Designing a nanobody against a Microbulbifer DUF6795 domain-containing protein

Target sequence: MAFLNPLKACTFSEMKIRLTLNGEPAAGAKVIRTIDWKDEQVDFFTSDEDGNIDLPAKFESSFTQALPVEFISSQSINVEYKNNNYLIWIYAKRNPGENSEMNGNPINLTCELSDEPKTERKFKSAVKTSCKFI

Starting nanobody sequence: EVQLVESGGGQVETGGSLRLSCQASGSYFSKYKFAWFRQRPGKEREFVATITSKSRTTTYGSSVKGRFTISRDNAKSTVYLQMNSLKPEDTAVYYCYAFTIIYTSWGQGTQVTVSS

Predicted structure:
């Protein structure tokens, strides 16, 4: 069989996020992650008492599925907190490598929910985020 | 924006089945993703199941996987939760939840009680 090694496409790299609202920890916030490559997938997470949340990496196996000619994983992160909805992250990941969102670096973010998302132009694909990279 | 009304809750014995419905009103039903959450007595709301808009991908909480099925009927603007093999620990208020990247909406909830 097995001339082929399985390849994994990283559709979303691990992100460690600290959420605040007006400088205070956003504890118990509902975090909605949407990842869209081939199929749209949604995960739900809850921040801890300090506003921290770990969004684990997501992989799709290429061995059991054909990779498209061009890899594009659309990512978004939405936070519901105290009856308000905050968009904190939109990115089109065009490199299937882990941590390619941050040029191979671990992704640690602080996100003040009252901040408006802004376009960051540090990479080939612009990210729209209200978060600051650590 | 979308308004959600859940129905189909009630009392059922262990091992029984119920089908919950979530009727959505407002524009753009087909653009929304949907989920069911539940709140057991003394607990926080917990994820039960979700269904996406385009690919209709479904995901389930570990405690209900294999027993519950989420589905949607865009023509009727309705989301369903088929609950089979019910257990007393499934007793909860079940909430329908609609979401897009920028909009979210909760239903008012429907009570499910599973008796021994």
């Amino acid at each position: 069989m097995a001339f082929l090694n399985p390849l994994k496409a990283c559709t979303f790299s691990e992100m460690k996020i600290r959420l605040t609202l007006n400088g205070e920890p956003a504890a118990g916030a509902k975090v909605i992650r949407t990842i869209d490559w081939k199929d749209e997938q949604v995960d739900f997470f809850t921040s801890d008492e300090d506003g921290n949340i770990d969004l684990p990496a997501k992989f799709e196996s290429s061995f059991t599925q054909a990779l498209p000619v061009e890899f594009i994983s659309s990512q978004s992160i939405n936070v519901e907190y105290k009856n308000n909805n905050y968009l904190i992250w939109i990115y089109a990941k065009r490199n299937p490598g882990e941590n390619s969102e941050m040029n191979g670096n671990p992704i640690n973010l602080t996100c003040e929910l009252s901040d408006e998302p802004k376009t960051e132009r540090k990479f080939k694909s612009a990210v729209k985020t209200s978060c600051k990279f650590i | 924006e979308v308004q959600l009304v859940e129905s189909g809750g009630g009392q059922v014995e262990t091992g029984g089945s119920l089908r919950l419905s979530c009727q959505a009103s407002g524009s753009y039903f087909s653009k929304y993703k949907f989920a069911w959450f539940r709140q057991r007595p003394g607990k926080e709301r917990e994820f039960v199941a979700t269904i996406t808009s385009k690919s209709r991908t479904t995901t389930y909480g570990s405690s209900v996987k294999g027993r519950f099925t989420i589905s949607r009927d865009n023509a009727k603007s309705t989301v369903y939760l088929q609950m089979n093999s019910l257990k007393p620990e499934d007793t909860a208020v079940y909430y329908c939840y609609a979401f897009t990247i920028i909009y979210t909406s909760w239903g008012q909830g429907t009570q499910v009680t599973v008796s021994s």

The site lies mostly on the target's strands. Its I32, V42 and F44 offer a hydrophobic surface, accompanied by the charged K30, D36, E40 and E80, with D39 in a loop. The binder's CDR3 loop reaches a mixed polar and nonpolar patch that includes target S76, N78, N85, L87 and I90.

Residues are numbered sequentially along each chain, rather than by an antibody scheme, and all edits are to the binder. Every structure and binding outcome here is computed, and none has been measured.

1. Problem: In CDR2, T50 rests against target F44. What does T50I do? Solution: Predicted binding is much weaker, and the starting design stays. The mutant has no reliable placement on the target, so its contacts are unknown. Isoleucine may be too large for the space beside F44.

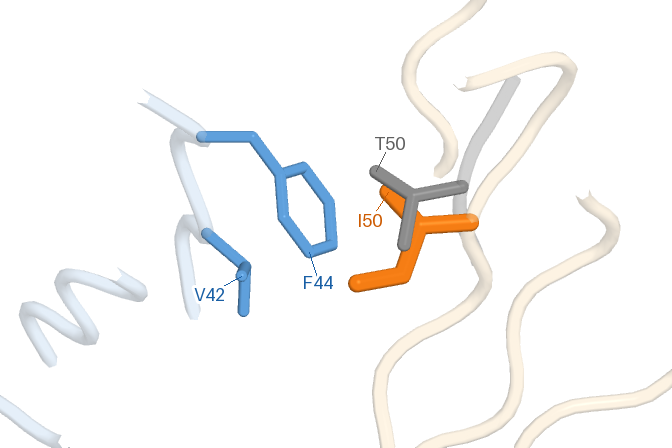
T50I near target V42 and F44, with the old side chain gray, the new one orange and target residues blue. Only one of the repeated predictions is pictured each time, with dashes for its possible hydrogen bonds; the text goes by what most predictions agree on, which may be fewer bonds.

2. Problem: How does T50Y fare, offering an aromatic ring to the same target F44? Solution: The edit is computed to be strongly unfavorable and is dropped. No convincing complex forms. Aromatic rings can stack, but this position probably lacks room for one.

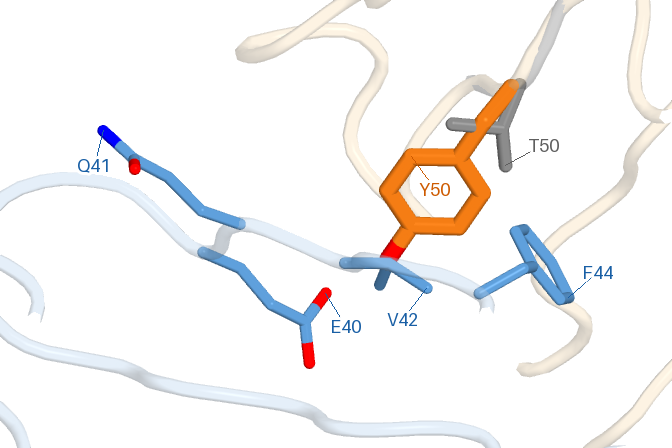
T50Y laid onto the earlier design's pose, with target E40, Q41, V42 and F44.

3. Problem: K33 in CDR1 forms a salt bridge with target E40 and touches V42. In CDR3, I101 lies against target S76 and L87, while the I102 backbone hydrogen-bonds to target N85. What follows from K33T, I101H and I102H together? Solution: Predicted binding is reduced, so the starting design remains. H101 hydrogen-bonds to target S76 and, through its backbone, N78, but H102 finds no lasting partner and T33 only grazes the target. Binder F99 trades target V42 and F44 for N78. Losing the salt bridge and hydrophobic contacts may outweigh the new bonds.

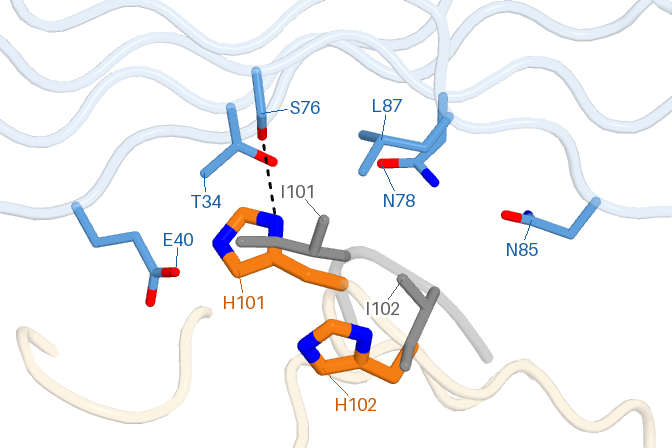
I101H and I102H, with target S76, N78, N85 and L87.

4. Problem: The small A35 in CDR1 touches target F44. What happens with A35L? Solution: This mutant is predicted to bind far more weakly and is set aside. Its position on the target is uncertain. Binder F37, F47 and T50 also gather around F44, so leucine probably crowds an already filled space.

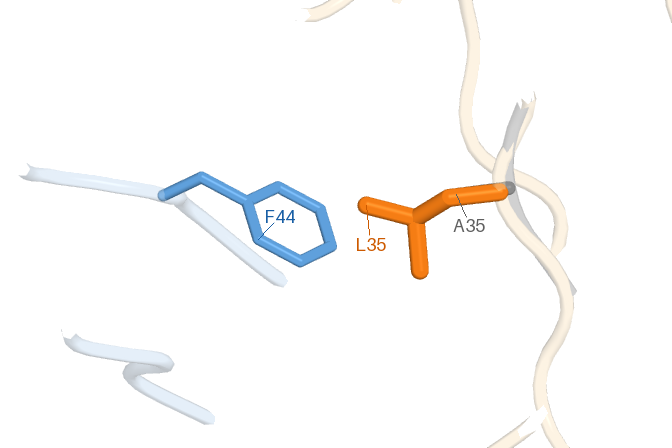
A35L overlaid on the earlier design's pose, beside target F44.

5. Problem: I101 contacts target S76 and L87. Does moving its side-chain branch, through I101L, matter? Solution: Predicted binding is stronger, making this the best design so far. L101 keeps S76, gives up L87 and forms backbone hydrogen bonds with target N78 and N85. Binder T104 gains a hydrogen bond to target E80. Branching farther from the backbone may let CDR3 settle better against the target's strands.

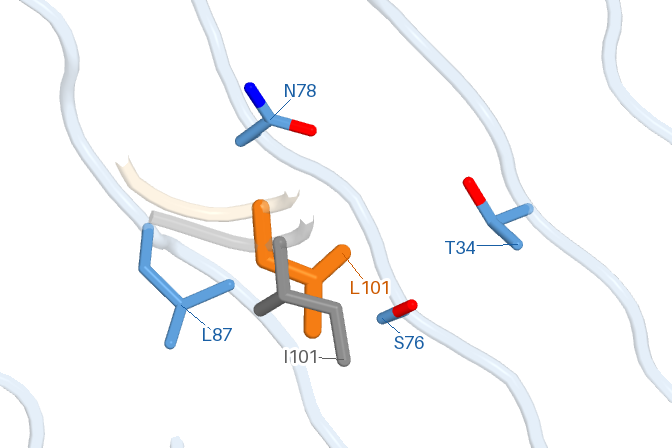
I101L, with target T34, S76, N78 and L87.

6. Problem: S55 in CDR2 touches target D39 and hydrogen-bonds to the backbone of E40. What does S55L do in the design carrying L101? Solution: It is predicted to destabilize the complex greatly and is not kept. Leucine still touches D39 but has no hydroxyl for the hydrogen bond. Binder S53 and K54 gain bonds to target E40 while T57 loses its own, and binder A35 and F37 lose target F44 and K30, respectively. The serine may help hold the whole interface in register.

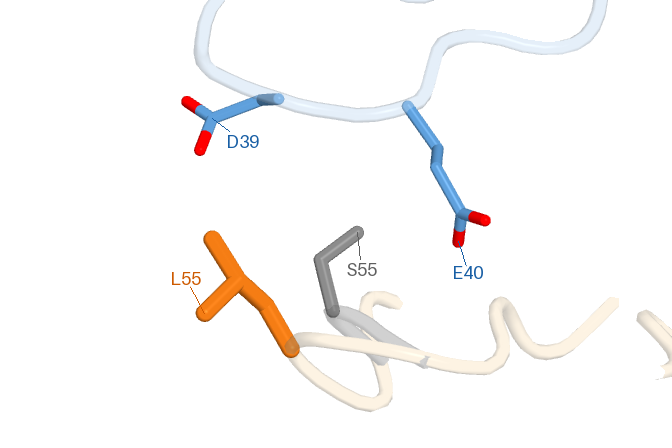
S55L beside target D39 and E40.

7. Problem: Y97 in CDR3 contacts target K30, I32 and F44 and hydrogen-bonds to E80. Binder L101 touches target S76, and the backbone at L101 and I102 holds target N78 and N85. How do Y97L, L101Y and I102V fare together? Solution: Predicted binding is sharply reduced, and none is retained. No dependable bound arrangement emerges. Removing the ring and hydroxyl of Y97 is a plausible cause, though the edits cannot be separated.

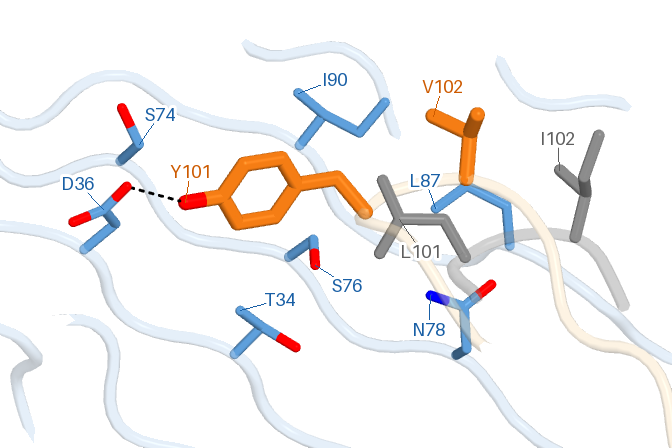
L101Y and I102V, with target S76, N78, L87 and I90.

8. Problem: T52 in CDR2 sits against target E40. What is the effect of T52S, which removes a methyl group? Solution: The edit is computed to be highly unfavorable, so threonine stays. The mutant cannot be placed with confidence, leaving no contacts to explain so large an effect.

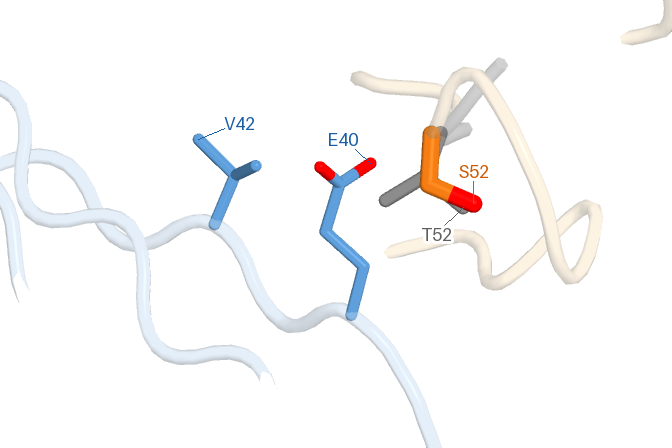
T52S near target E40 and V42.

9. Problem: K33 pairs with target E40 and touches V42, while binder L101 and I102 engage target S76, N78 and N85. What comes of K33H, L101E and I102V? Solution: Predicted binding is much weaker, and the edits are discarded. H33 still touches E40 and E101 touches S76, but the salt bridge and the backbone bonds at 101 and 102 disappear. Binder F37 and W106 also lose target K30. New hydrogen bonds from binder T52 and S53 to E40 apparently cannot compensate.

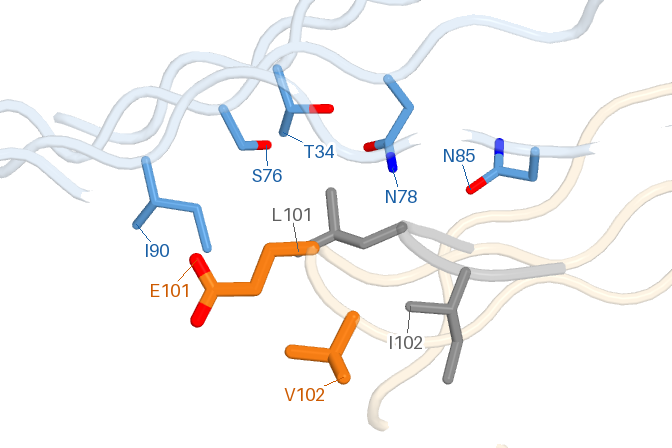
L101E and I102V, with target S76, N78, N85 and I90.

10. Problem: L101 touches target S76 and bonds through its backbone to N78 and N85. What does L101V do alone? Solution: The mutant is predicted to bind far more weakly, so leucine remains. V101 keeps the N78 bond and touches target L87, but loses S76 and N85. Binder I102, T57 and W106 lose their links to target N85, E40 and K30, respectively. A short side chain branched next to the backbone seems to seat CDR3 poorly.

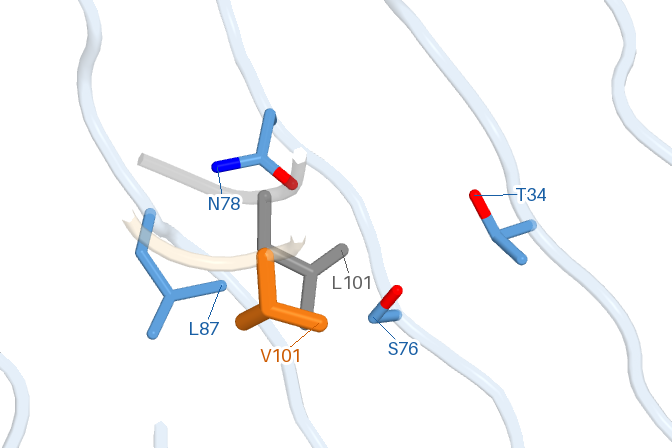
L101V, with target T34, S76, N78 and L87.

11. Problem: In CDR2, T50 contacts target F44 and T59 grazes target V42, while T104 in CDR3 hydrogen-bonds to target E80. What results from T50Y, T59F and T104F? Solution: Together they are predicted to destabilize the complex severely, and all are dropped. No trustworthy placement is found. T50Y behaved similarly alone and may be sufficient cause, so little can be learned about the phenylalanines.

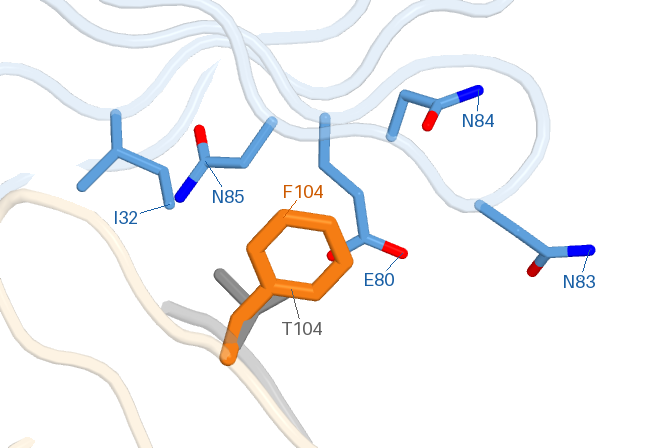
T104F laid onto the earlier design's pose, with target I32, E80 and N85.

12. Problem: T50 touches target F44. In CDR3, F99 covers target I32, V42 and F44, and Y103 just brushes target N85. How do T50V, F99L and Y103F change things? Solution: Predicted binding is weaker, and the best design so far stands. V50 contacts V42 and F44, but L99 reaches only I32, and F103 remains peripheral. Binder L101 gains target L87 and T104 bonds to N85, while the backbone bonds to N85 vanish and binder Y97 loses I32. The missing ring at 99 may be responsible, though it is not tested alone.

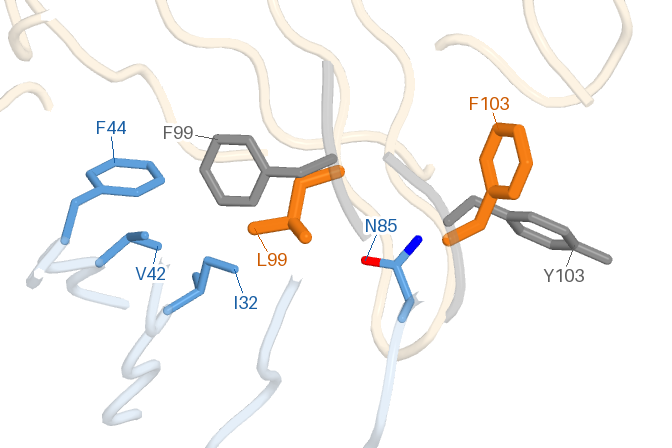
F99L and Y103F, with target I32, V42, F44 and N85.

13. Problem: T100 in CDR3 makes only glancing contact with target N78 and N85. What does T100N do? Solution: Predicted binding is essentially unchanged, and threonine is retained. Asparagine skims the same residues, which suggests that neither side chain contributes much.

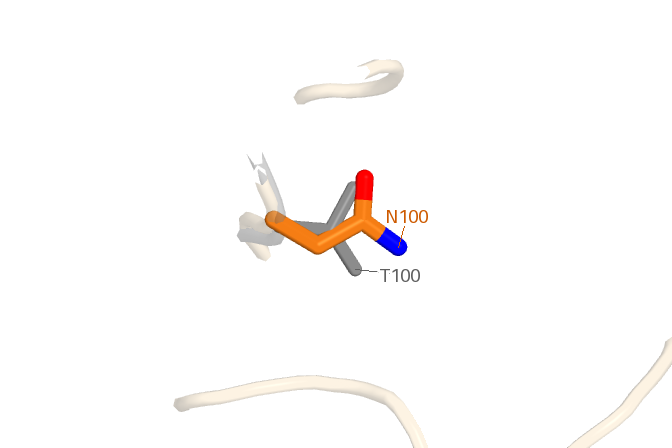
T100N, with no target residue close enough to be drawn.

14. Problem: S53 in CDR2 grazes target E40. Binder L101 touches target S76 and makes backbone bonds to N78 and N85, and the I102 backbone also bonds to N85. What happens with S53D, L101M and I102L? Solution: Predicted binding is improved, and this becomes the best design so far. M101 spans target S76, L87 and I90, both M101 and L102 keep backbone bonds to N85, and the binder's T100 backbone takes over the N78 bond. Binder K54 now touches E40. Flexible methionine may fill the nonpolar patch more fully, although no single edit can be credited. D53 puts a negative charge near the acidic E40, so it may merely be tolerated.

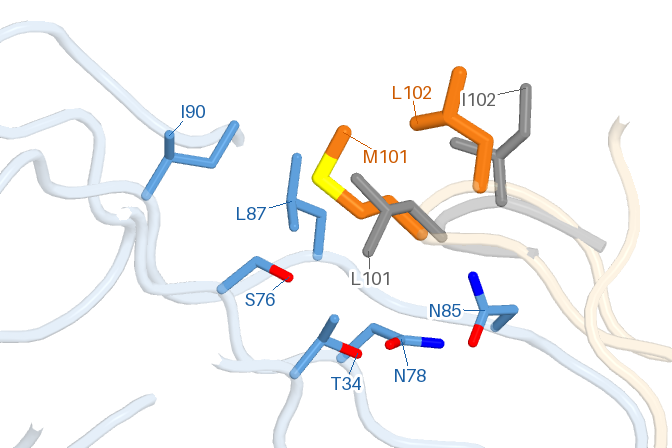
L101M and I102L, with target S76, N78, N85, L87 and I90.

15. Problem: S55 touches target D39 and bonds to the E40 backbone. Binder Y97 contacts target K30, I32 and F44 and bonds to E80, while F99 covers target I32, V42 and F44. What do S55I, Y97N and F99W do together? Solution: The combination is computed to be very unfavorable and is rejected. It yields no credible complex. Losing the serine hydroxyl and reshaping the aromatic cover over F44 could both contribute.

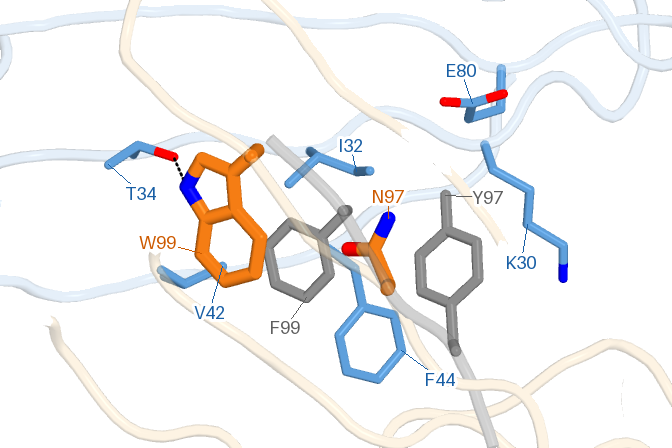
F99W and Y97N, with target K30, I32, V42, F44 and E80.

The best design overall is mutant 14, which differs from the start by S53D, I101M and I102L. It is predicted to bind much more tightly than the starting nanobody, and its confidently modelled interface includes a salt bridge from binder K54 to target D36.

Final sequence: EVQLVESGGGQVETGGSLRLSCQASGSYFSKYKFAWFRQRPGKEREFVATITDKSRTTTYGSSVKGRFTISRDNAKSTVYLQMNSLKPEDTAVYYCYAFTMLYTSWGQGTQVTVSS

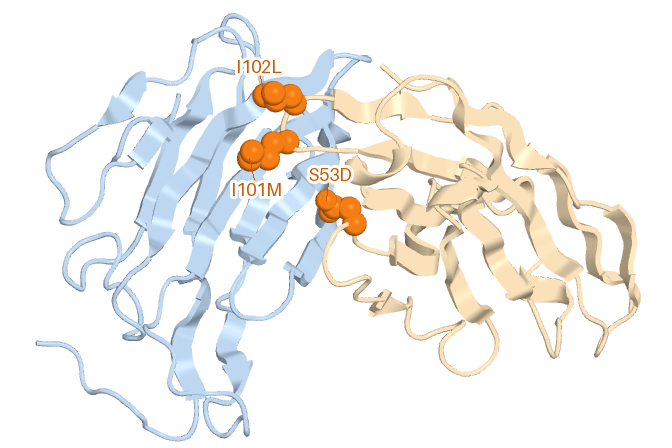
The whole final complex, with the target pale blue, the binder pale orange and the side chains that differ from the start as orange spheres.

The predictions favor a binder that surrounds target F44 and its neighbors with aromatic F37, F47, Y97 and F99, while keeping small residues at 35 and 50. Around target E40, they favor a positive K33 together with T52, S55 and T57, whose small polar side chains suit this acidic stretch. Binder Y97, T104 and W106 supply hydrogen bonds to target E80. At binder position 101, the preference is for leucine or methionine, hydrophobic and unbranched next to the backbone, with the CDR3 backbone bonded to target N78 and N85.

The same predictions argue against leucine at 35, isoleucine or tyrosine at 50, serine at 52, leucine at 55 and valine at 101. Replacing K33, Y97 or F99 also looks costly, though that evidence comes only from combined edits.